Researcher: The target is a DUF4286 domain-containing protein from the Bacteroidota/Chlorobiota group. Its site mixes greasy side chains with charged and polar ones across helices and strands, so a binder faces the problem of covering the former without leaving the latter short of partners.

The target sequence is MVLYNVTVGIDIDVEEEWLNWMREHHIPAVMNTGMFIEHKIFKVLSQEEEQSVSYSIQYFAENIDKVVEYLNSYAPPLVEAHRARYKDRHVAFRTLLEEVQ

The starting minibinder, of 93 residues, is NKKRKRRKLIQVDVYDKKEGSGSPYYLGLFETAKEAAEYLKKIGYSKVKIDVDELSDYTEDLAEKLKDAFEDYNYDTGEEIYVEAEYVYVIER

Folding the sequences together gives this model.
Amino acid sequence: MVLYNVTVGIDIDVEEEWLNWMREHHIPAVMNTGMFIEHKIFKVLSQEEEQSVSYSIQYFAENIDKVVEYLNSYAPPLVEAHRARYKDRHVAFRTLLEEVQ
Amino acid sequence: NKKRKRRKLIQVDVYDKKEGSGSPYYLGLFETAKEAAEYLKKIGYSKVKIDVDELSDYTEDLAEKLKDAFEDYNYDTGEEIYVEAEYVYVIER
């Protein structure tokens, strides 16, 4: 199993609106690609800056080929939709993780 | 030895330098240097002259070659796009 993890730092004054949009629109759009079998979202408990909070959005894929297809075929407009909506209010980091058996 | 062999892939990150570090504009994941170069041309970096056949022959510094090619293009056009590439290794299924 492969984890496509997106860590988002978001300005606190838009946190609630961003969470609602993520839950209602963005995460469903990513899941509807059919490339991921599960998702989870976690709030990062440590806060390095007073004006922002961080979240881990985790998308679980059966194998790396699903992540390749997602990134190359579906991701660009989805990433752009998030960037355009929260320009100057967020940072994002992407990490690929492989399950250790 | 019964361990599965690892599969080598190329991760490419594209940054908008005007927005700072740590927020990739695009991310791609490719089997070969040729696929990576073709994708980058498709999404709008077609002015960079990369010989995709030569890229497929590189073994150790593919990421640096891709990075240098796209940094030079972006600097010449006045647009601030930064490209990073690296190898990632996954268990083959």

Modeller: Every structure and every effect on binding that we discuss is a computed prediction, not a measurement.

Researcher: The first change is L29R, in the binder's second strand. L29 rests against target V68, L71 and L96, and its backbone hydrogen-bonds to target N72. What happens?

Modeller: The design comes out far behind the start in the prediction, with no reliable pose. A charge is probably hard to accommodate among those hydrophobic residues.

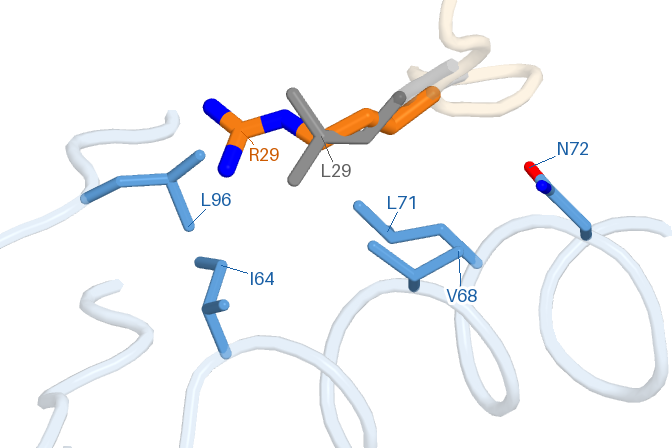
L29R is overlaid on the earlier pose, with the old side chain gray, the new one orange and target I64, V68, L71, N72 and L96 blue. Dashes in these pictures mark polar contacts in a single prediction; the text counts only contacts that most of the models share.

Researcher: Binder R7, in the first strand, forms a salt bridge with target D65. How does R7M fare?

Modeller: It is predicted to be very damaging, and the binder's placement becomes uncertain. Methionine is long but neutral, so losing the charge pair is the likely cause.

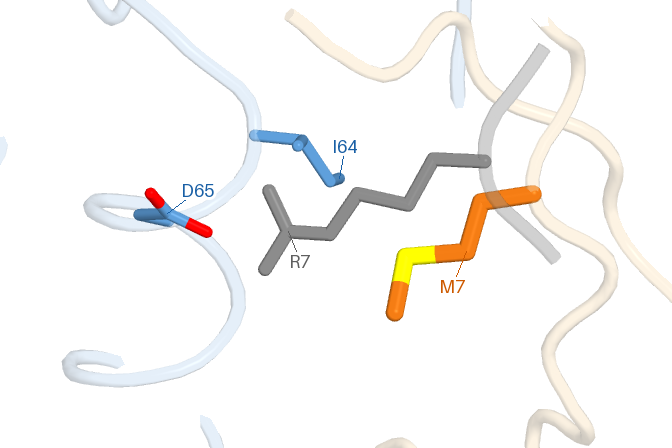
R7M is shown with target I64 and D65.

Researcher: What about replacing that bridging arginine by R7F, together with D16Y at a first-strand position with no stable target contact?

Modeller: This is far inferior by the score, and no dependable complex emerges. Phenylalanine cannot form the bridge either, though D16Y may share the blame.

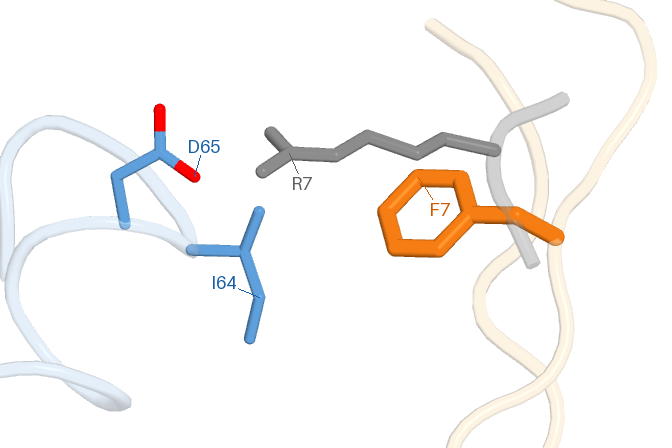
R7F is shown with target I64 and D65.

Researcher: Next come Y25I and L29Q, both in the second strand. Binder Y25 lies against target R83, while L29 covers the hydrophobic patch.

Modeller: The design is predicted to bind much more weakly, and its contacts cannot be trusted. A polar amide plausibly suits that patch poorly, but the two changes are not separated.

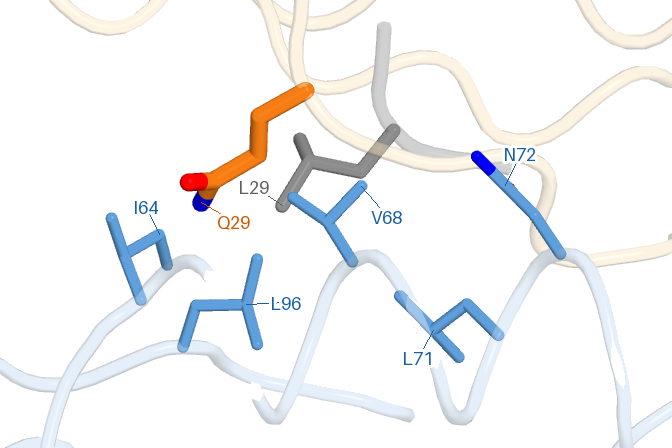
L29Q is overlaid on the earlier pose beside target I64, V68, L71, N72 and L96.

Researcher: And P24A with R93Y, both in binder loops? The proline's backbone hydrogen-bonds to target R94, and the terminal arginine grazes target M1 and E62.

Modeller: The pair is predicted to be tolerated, without displacing the start. The alanine meets target R83, and the tyrosine brushes target Q101. Binder L27 gains target L96 while binder S23 loses its bond to target A92, so gains and losses may cancel.

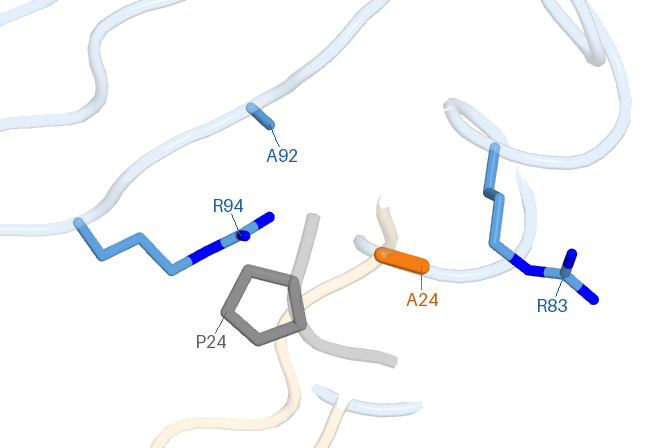
P24A is shown with target R83, A92 and R94.

Researcher: That loop serine bonds to the backbone of target A92. What does S23L do?

Modeller: It comes out about level in the prediction and is not kept. The leucine settles against target F93. Binder D16, Y25 and Y39 gain contacts with target R83, R94 and P76 respectively, while binder Y26 leaves P76 and L29 loses its backbone bond. The serine's hydrogen bond appears replaceable.

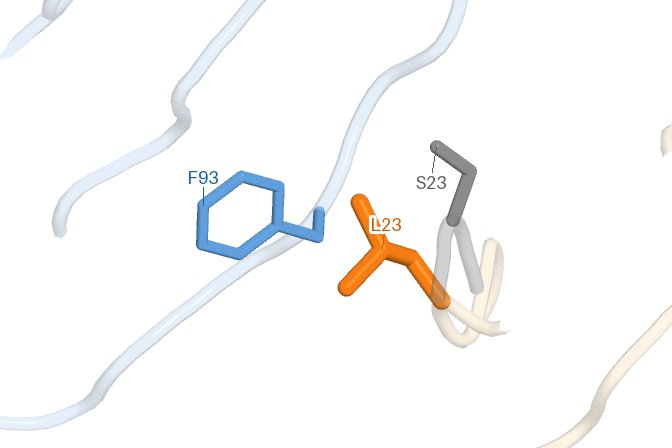
S23L is shown by target F93, with the old binder overlaid on the new pose.

Researcher: L29T again alters the leuc­ine on the hydrophobic patch, now with E31H at a binder loop position lacking a lasting contact.

Modeller: Together they are predicted to be severely damaging, leaving no credible pose. E31H could contribute, but every design with a more polar residue at binder position 29 falls far behind, suggesting a need for hydrophobic bulk.

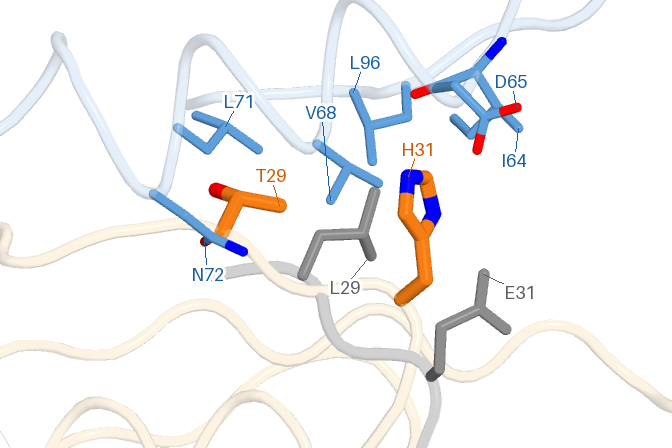
L29T and E31H are overlaid on the earlier pose near target I64, D65, V68, L71, N72 and L96.

Researcher: How about F30Q with V90N? Binder F30, in the second strand, skims target N72, and V90, in the third, sits against target I64.

Modeller: The design is inferior by the score, and its docking is unsettled. Both changes trade hydrophobic groups for amides, which might cost packing against the target or within the binder.

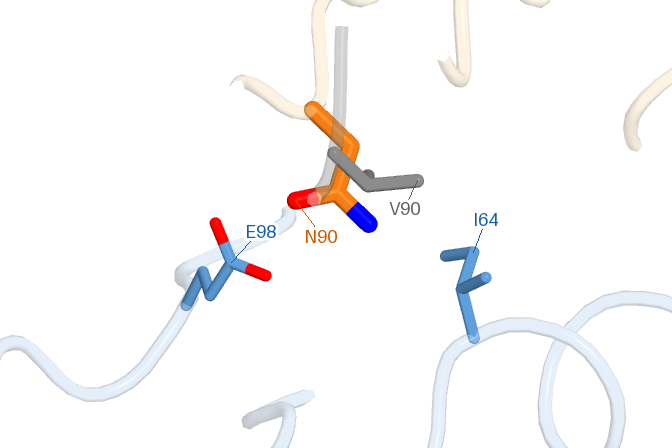
V90N is shown with target I64 and E98.

Researcher: Then Q11A and I91M. Binder Q11, in the first strand, just reaches target L96. Binder I91, in a loop, leans on target E98 and bonds to it through the backbone.

Modeller: Predicted binding is about unchanged, so the start remains the running best. The alanine has no regular partner. The methionine keeps the backbone bond without the packing, and binder S23 loses its bond to target A92. Neither original side chain seems essential.

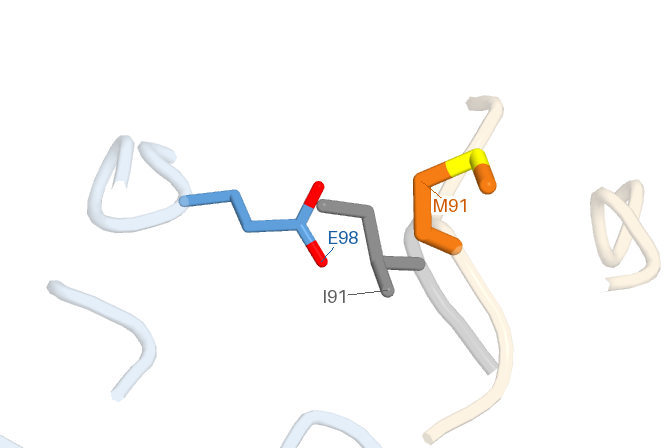
I91M is shown with target E98.

Researcher: What if that same isoleucine beside target E98 changes alone, as I91D?

Modeller: It comes out ahead in the prediction and becomes the running best. The backbone bond stays, although the aspartate puts a negative charge near target E98, so the local contacts do not explain the gain. A new salt bridge between binder D16 and target R83 might help, but it also appears with S23L, without net benefit.

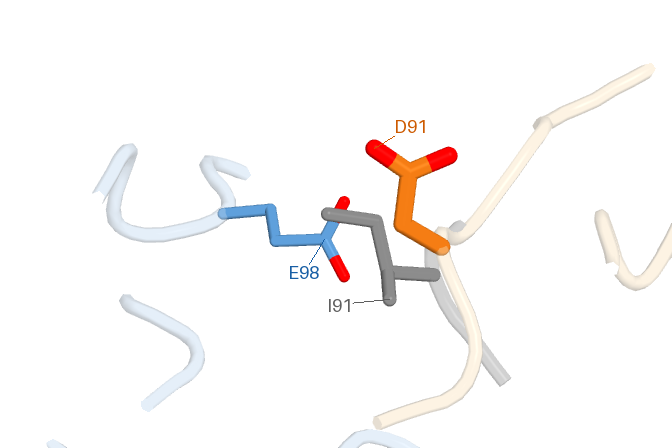
I91D is shown with target E98.

Researcher: With I91D carried forward, consider Y26G and Y39I. Binder Y26, in the second strand, contacts target P76. Binder Y39, in the first helix, now touches target N72 and hydrogen-bonds to the backbone of target L71.

Modeller: This design is predicted to bind more weakly, and the pose moves. The glycine only grazes target R94, and the isoleucine holds no contact. Binder V88 gains target L96, but binder L27 and L29 lose target L71 and I64 respectively. Removing two rings probably changes how the binder seats.

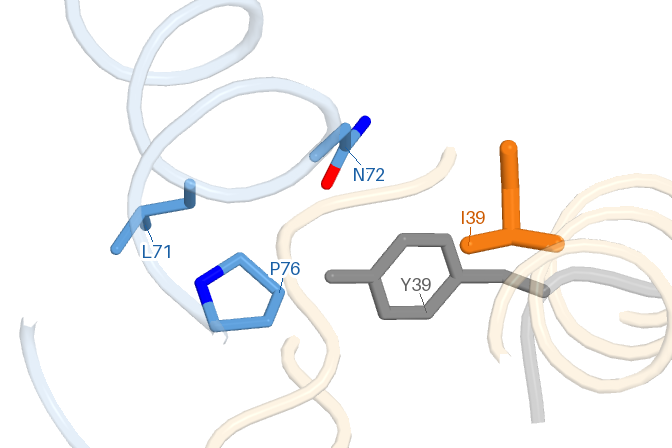
Y39I is shown with target L71, N72 and P76.

Researcher: And Y25F with Y39M? In the running best, binder Y25 makes a backbone bond to target R94, while Y39 engages target L71 and N72.

Modeller: The pair comes out behind in the prediction. The phenylalanine rests on target R83, and the methionine scarcely reaches N72. Both hydroxyls are gone, and the lost hydrogen bond from binder position 39 is one plausible cost.

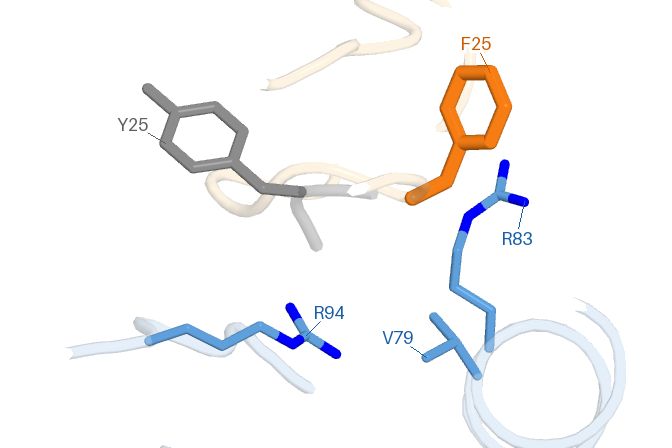
Y25F is shown with target V79, R83 and R94.

Researcher: R7F now comes with V90L, changing the binder's partners for target D65 and I64 respectively.

Modeller: They are far inferior to the running best by the score, with no trustworthy pose. The missing salt bridge fits the earlier results, and leaves the effect of V90L unclear.

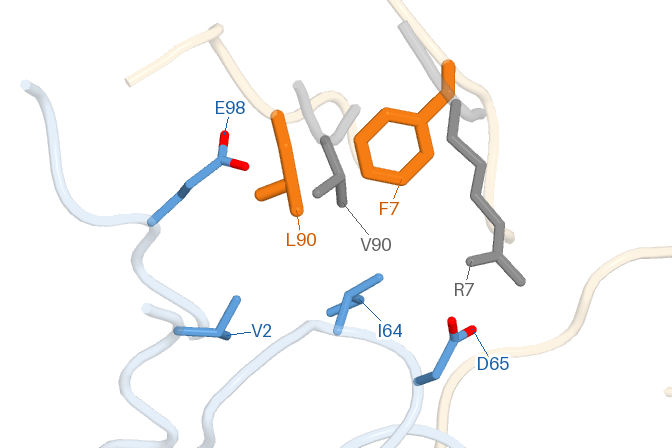
R7F and V90L are overlaid on the earlier pose near target V2, I64, D65 and E98.

Researcher: What of L9V with Y39L? Binder L9, in the first strand, now only brushes target I64 and V68, and Y39 contacts target L71 and N72.

Modeller: Much weaker binding is predicted, and the arrangement is uncertain. Valine shortens an already marginal reach, while leucine lacks the tyrosine's ring and hydroxyl. Either could matter.

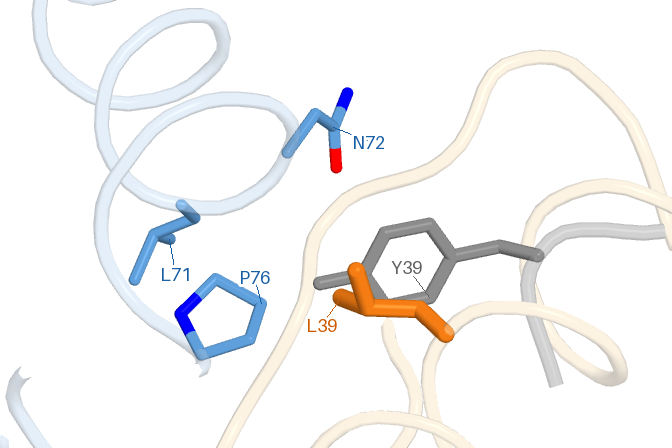
Y39L is shown with target L71, N72 and P76.

Researcher: Next are G22S, at a binder loop position with no persistent contact, and Y26M, replacing the ring against target P76.

Modeller: These are predicted to be tolerated, but are not carried forward. The serine lightly touches target R83 and H90, and the methionine lies against target L71, R94 and L96. Binder L27 loses L71 and R94, and the D16 bridge goes, while binder S23, Y25 and Y39 gain contacts. Methionine may be taking over its neighbour's job.

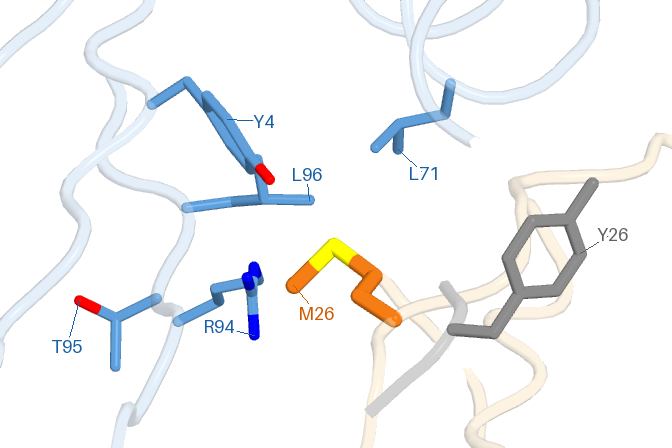
Y26M is shown by target Y4, L71, R94, T95 and L96, with the old binder overlaid on the new pose.

Researcher: How do L27A and Y39E fare? Binder L27, in the second strand, covers target L71 and R94, and Y39 meets target L71 and N72.

Modeller: The design is roughly equal by the score, so the running best stands. The alanine retains R94, and the glutamate has no stable partner. The binder's D16 bridge disappears, but its loop residues E19, G22 and S23 gain hydrogen bonds to target R83, A92 and H90 respectively, which may compensate. The tyrosine is evidently not indispensable.

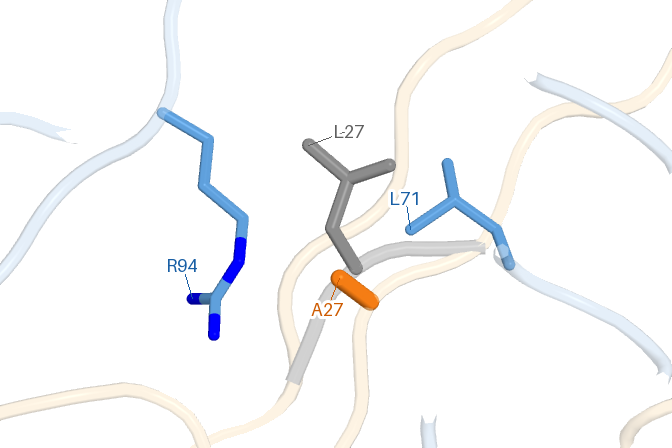
L27A is shown with target L71 and R94.

Researcher: Suppose R7K, at the bridge to target D65, accompanies G22S at the loop glycine that lacks a partner.

Modeller: That is predicted to be damaging, with no well-defined pose. Since G22S is tolerated alongside Y26M, suspicion falls on the lysine. It keeps the charge, but may lack the reach and hydrogen-bonding geometry of arginine.

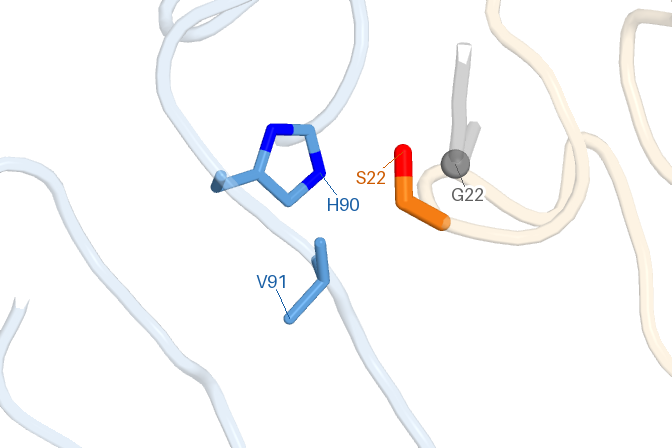
G22S is shown with target H90 and V91.

Researcher: What about L9F and L27M? Binder L9 has only glancing contact with target I64 and V68, while L27 rests on target L71 and R94.

Modeller: The design is predicted to bind more tightly, and both changes join the running best. Phenylalanine now sits properly against I64 and V68, and methionine keeps both of the old partners. The binder loses its D16 bridge and the contact of L29 with target I64. The larger ring plausibly fills spare space, though neither change is tested alone.

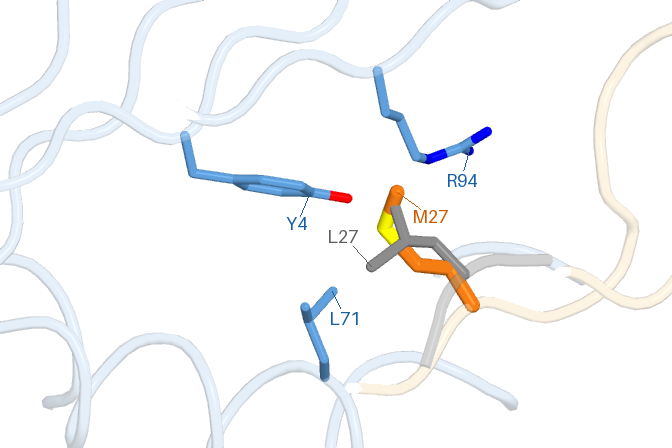
L27M is shown with target Y4, L71 and R94.

Researcher: On that background come Y39W and K67N. Binder Y39 now simply lies against target N72, and K67, in the binder's second helix, has no consistent target contact.

Modeller: The pair is predicted to be advantageous and is kept. Tryptophan stays against N72 and adds a hydrogen bond to its backbone, while the asparagine finds no lasting partner. A broad ring with an NH donor is the likelier explanation, but an effect of K67N cannot be excluded.

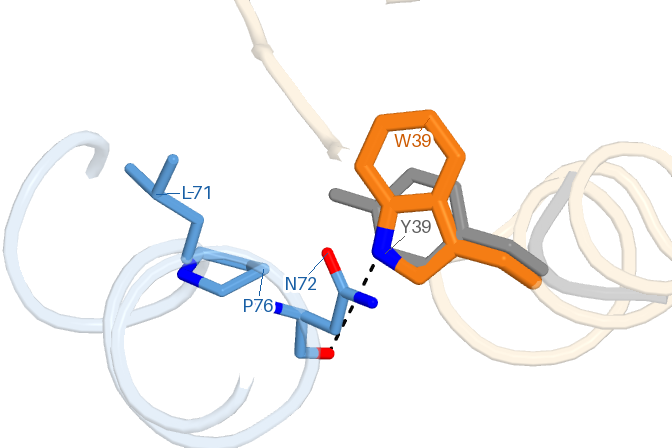
Y39W is shown with target L71, N72 and P76.

Researcher: Which design is best overall?

Modeller: That last one, carrying L9F, L27M, Y39W, K67N and I91D. It comes out far ahead of the start in the prediction, with a confidently modelled interface.

Its sequence is NKKRKRRKFIQVDVYDKKEGSGSPYYMGLFETAKEAAEWLKKIGYSKVKIDVDELSDYTEDLAEKLNDAFEDYNYDTGEEIYVEAEYVYVDER

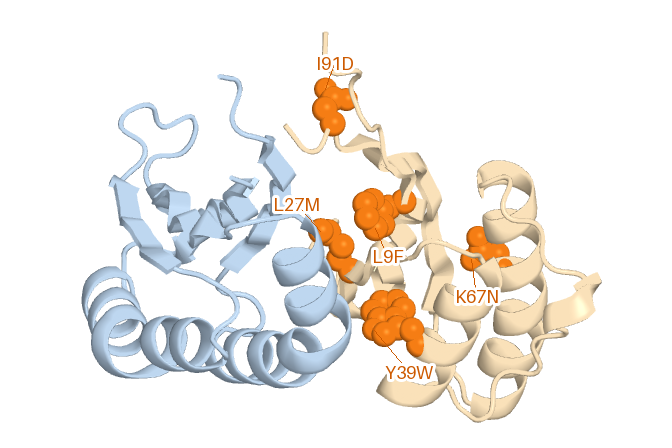
The final complex shows the target in pale blue and the binder in pale orange, with side chains that differ from the start as orange spheres.

Researcher: So what does this target want from a binder?

Modeller: The predictions favor arginine at binder position 7 to pair with target D65, and leucine at 29 to cover target V68, L71 and L96. Around these, they favor hydrophobic packing: binder F9 against target I64 and V68, M27 against target L71, R94 and L96, and V90 against target I64. At binder position 39 they lean toward an aromatic hydrogen-bond donor beside target N72, though the evidence for these surrounding positions comes from paired changes.

Binder position 91 bonds to target E98 through its backbone, and aspartate is favored there for unclear reasons. Binder positions 22 to 24 accept some variation. The predictions argue against replacing binder R7, even with lysine, and against polar or charged residues at 29. More tentatively, they discourage a smaller side chain at 9 or polar ones at 30 and 90.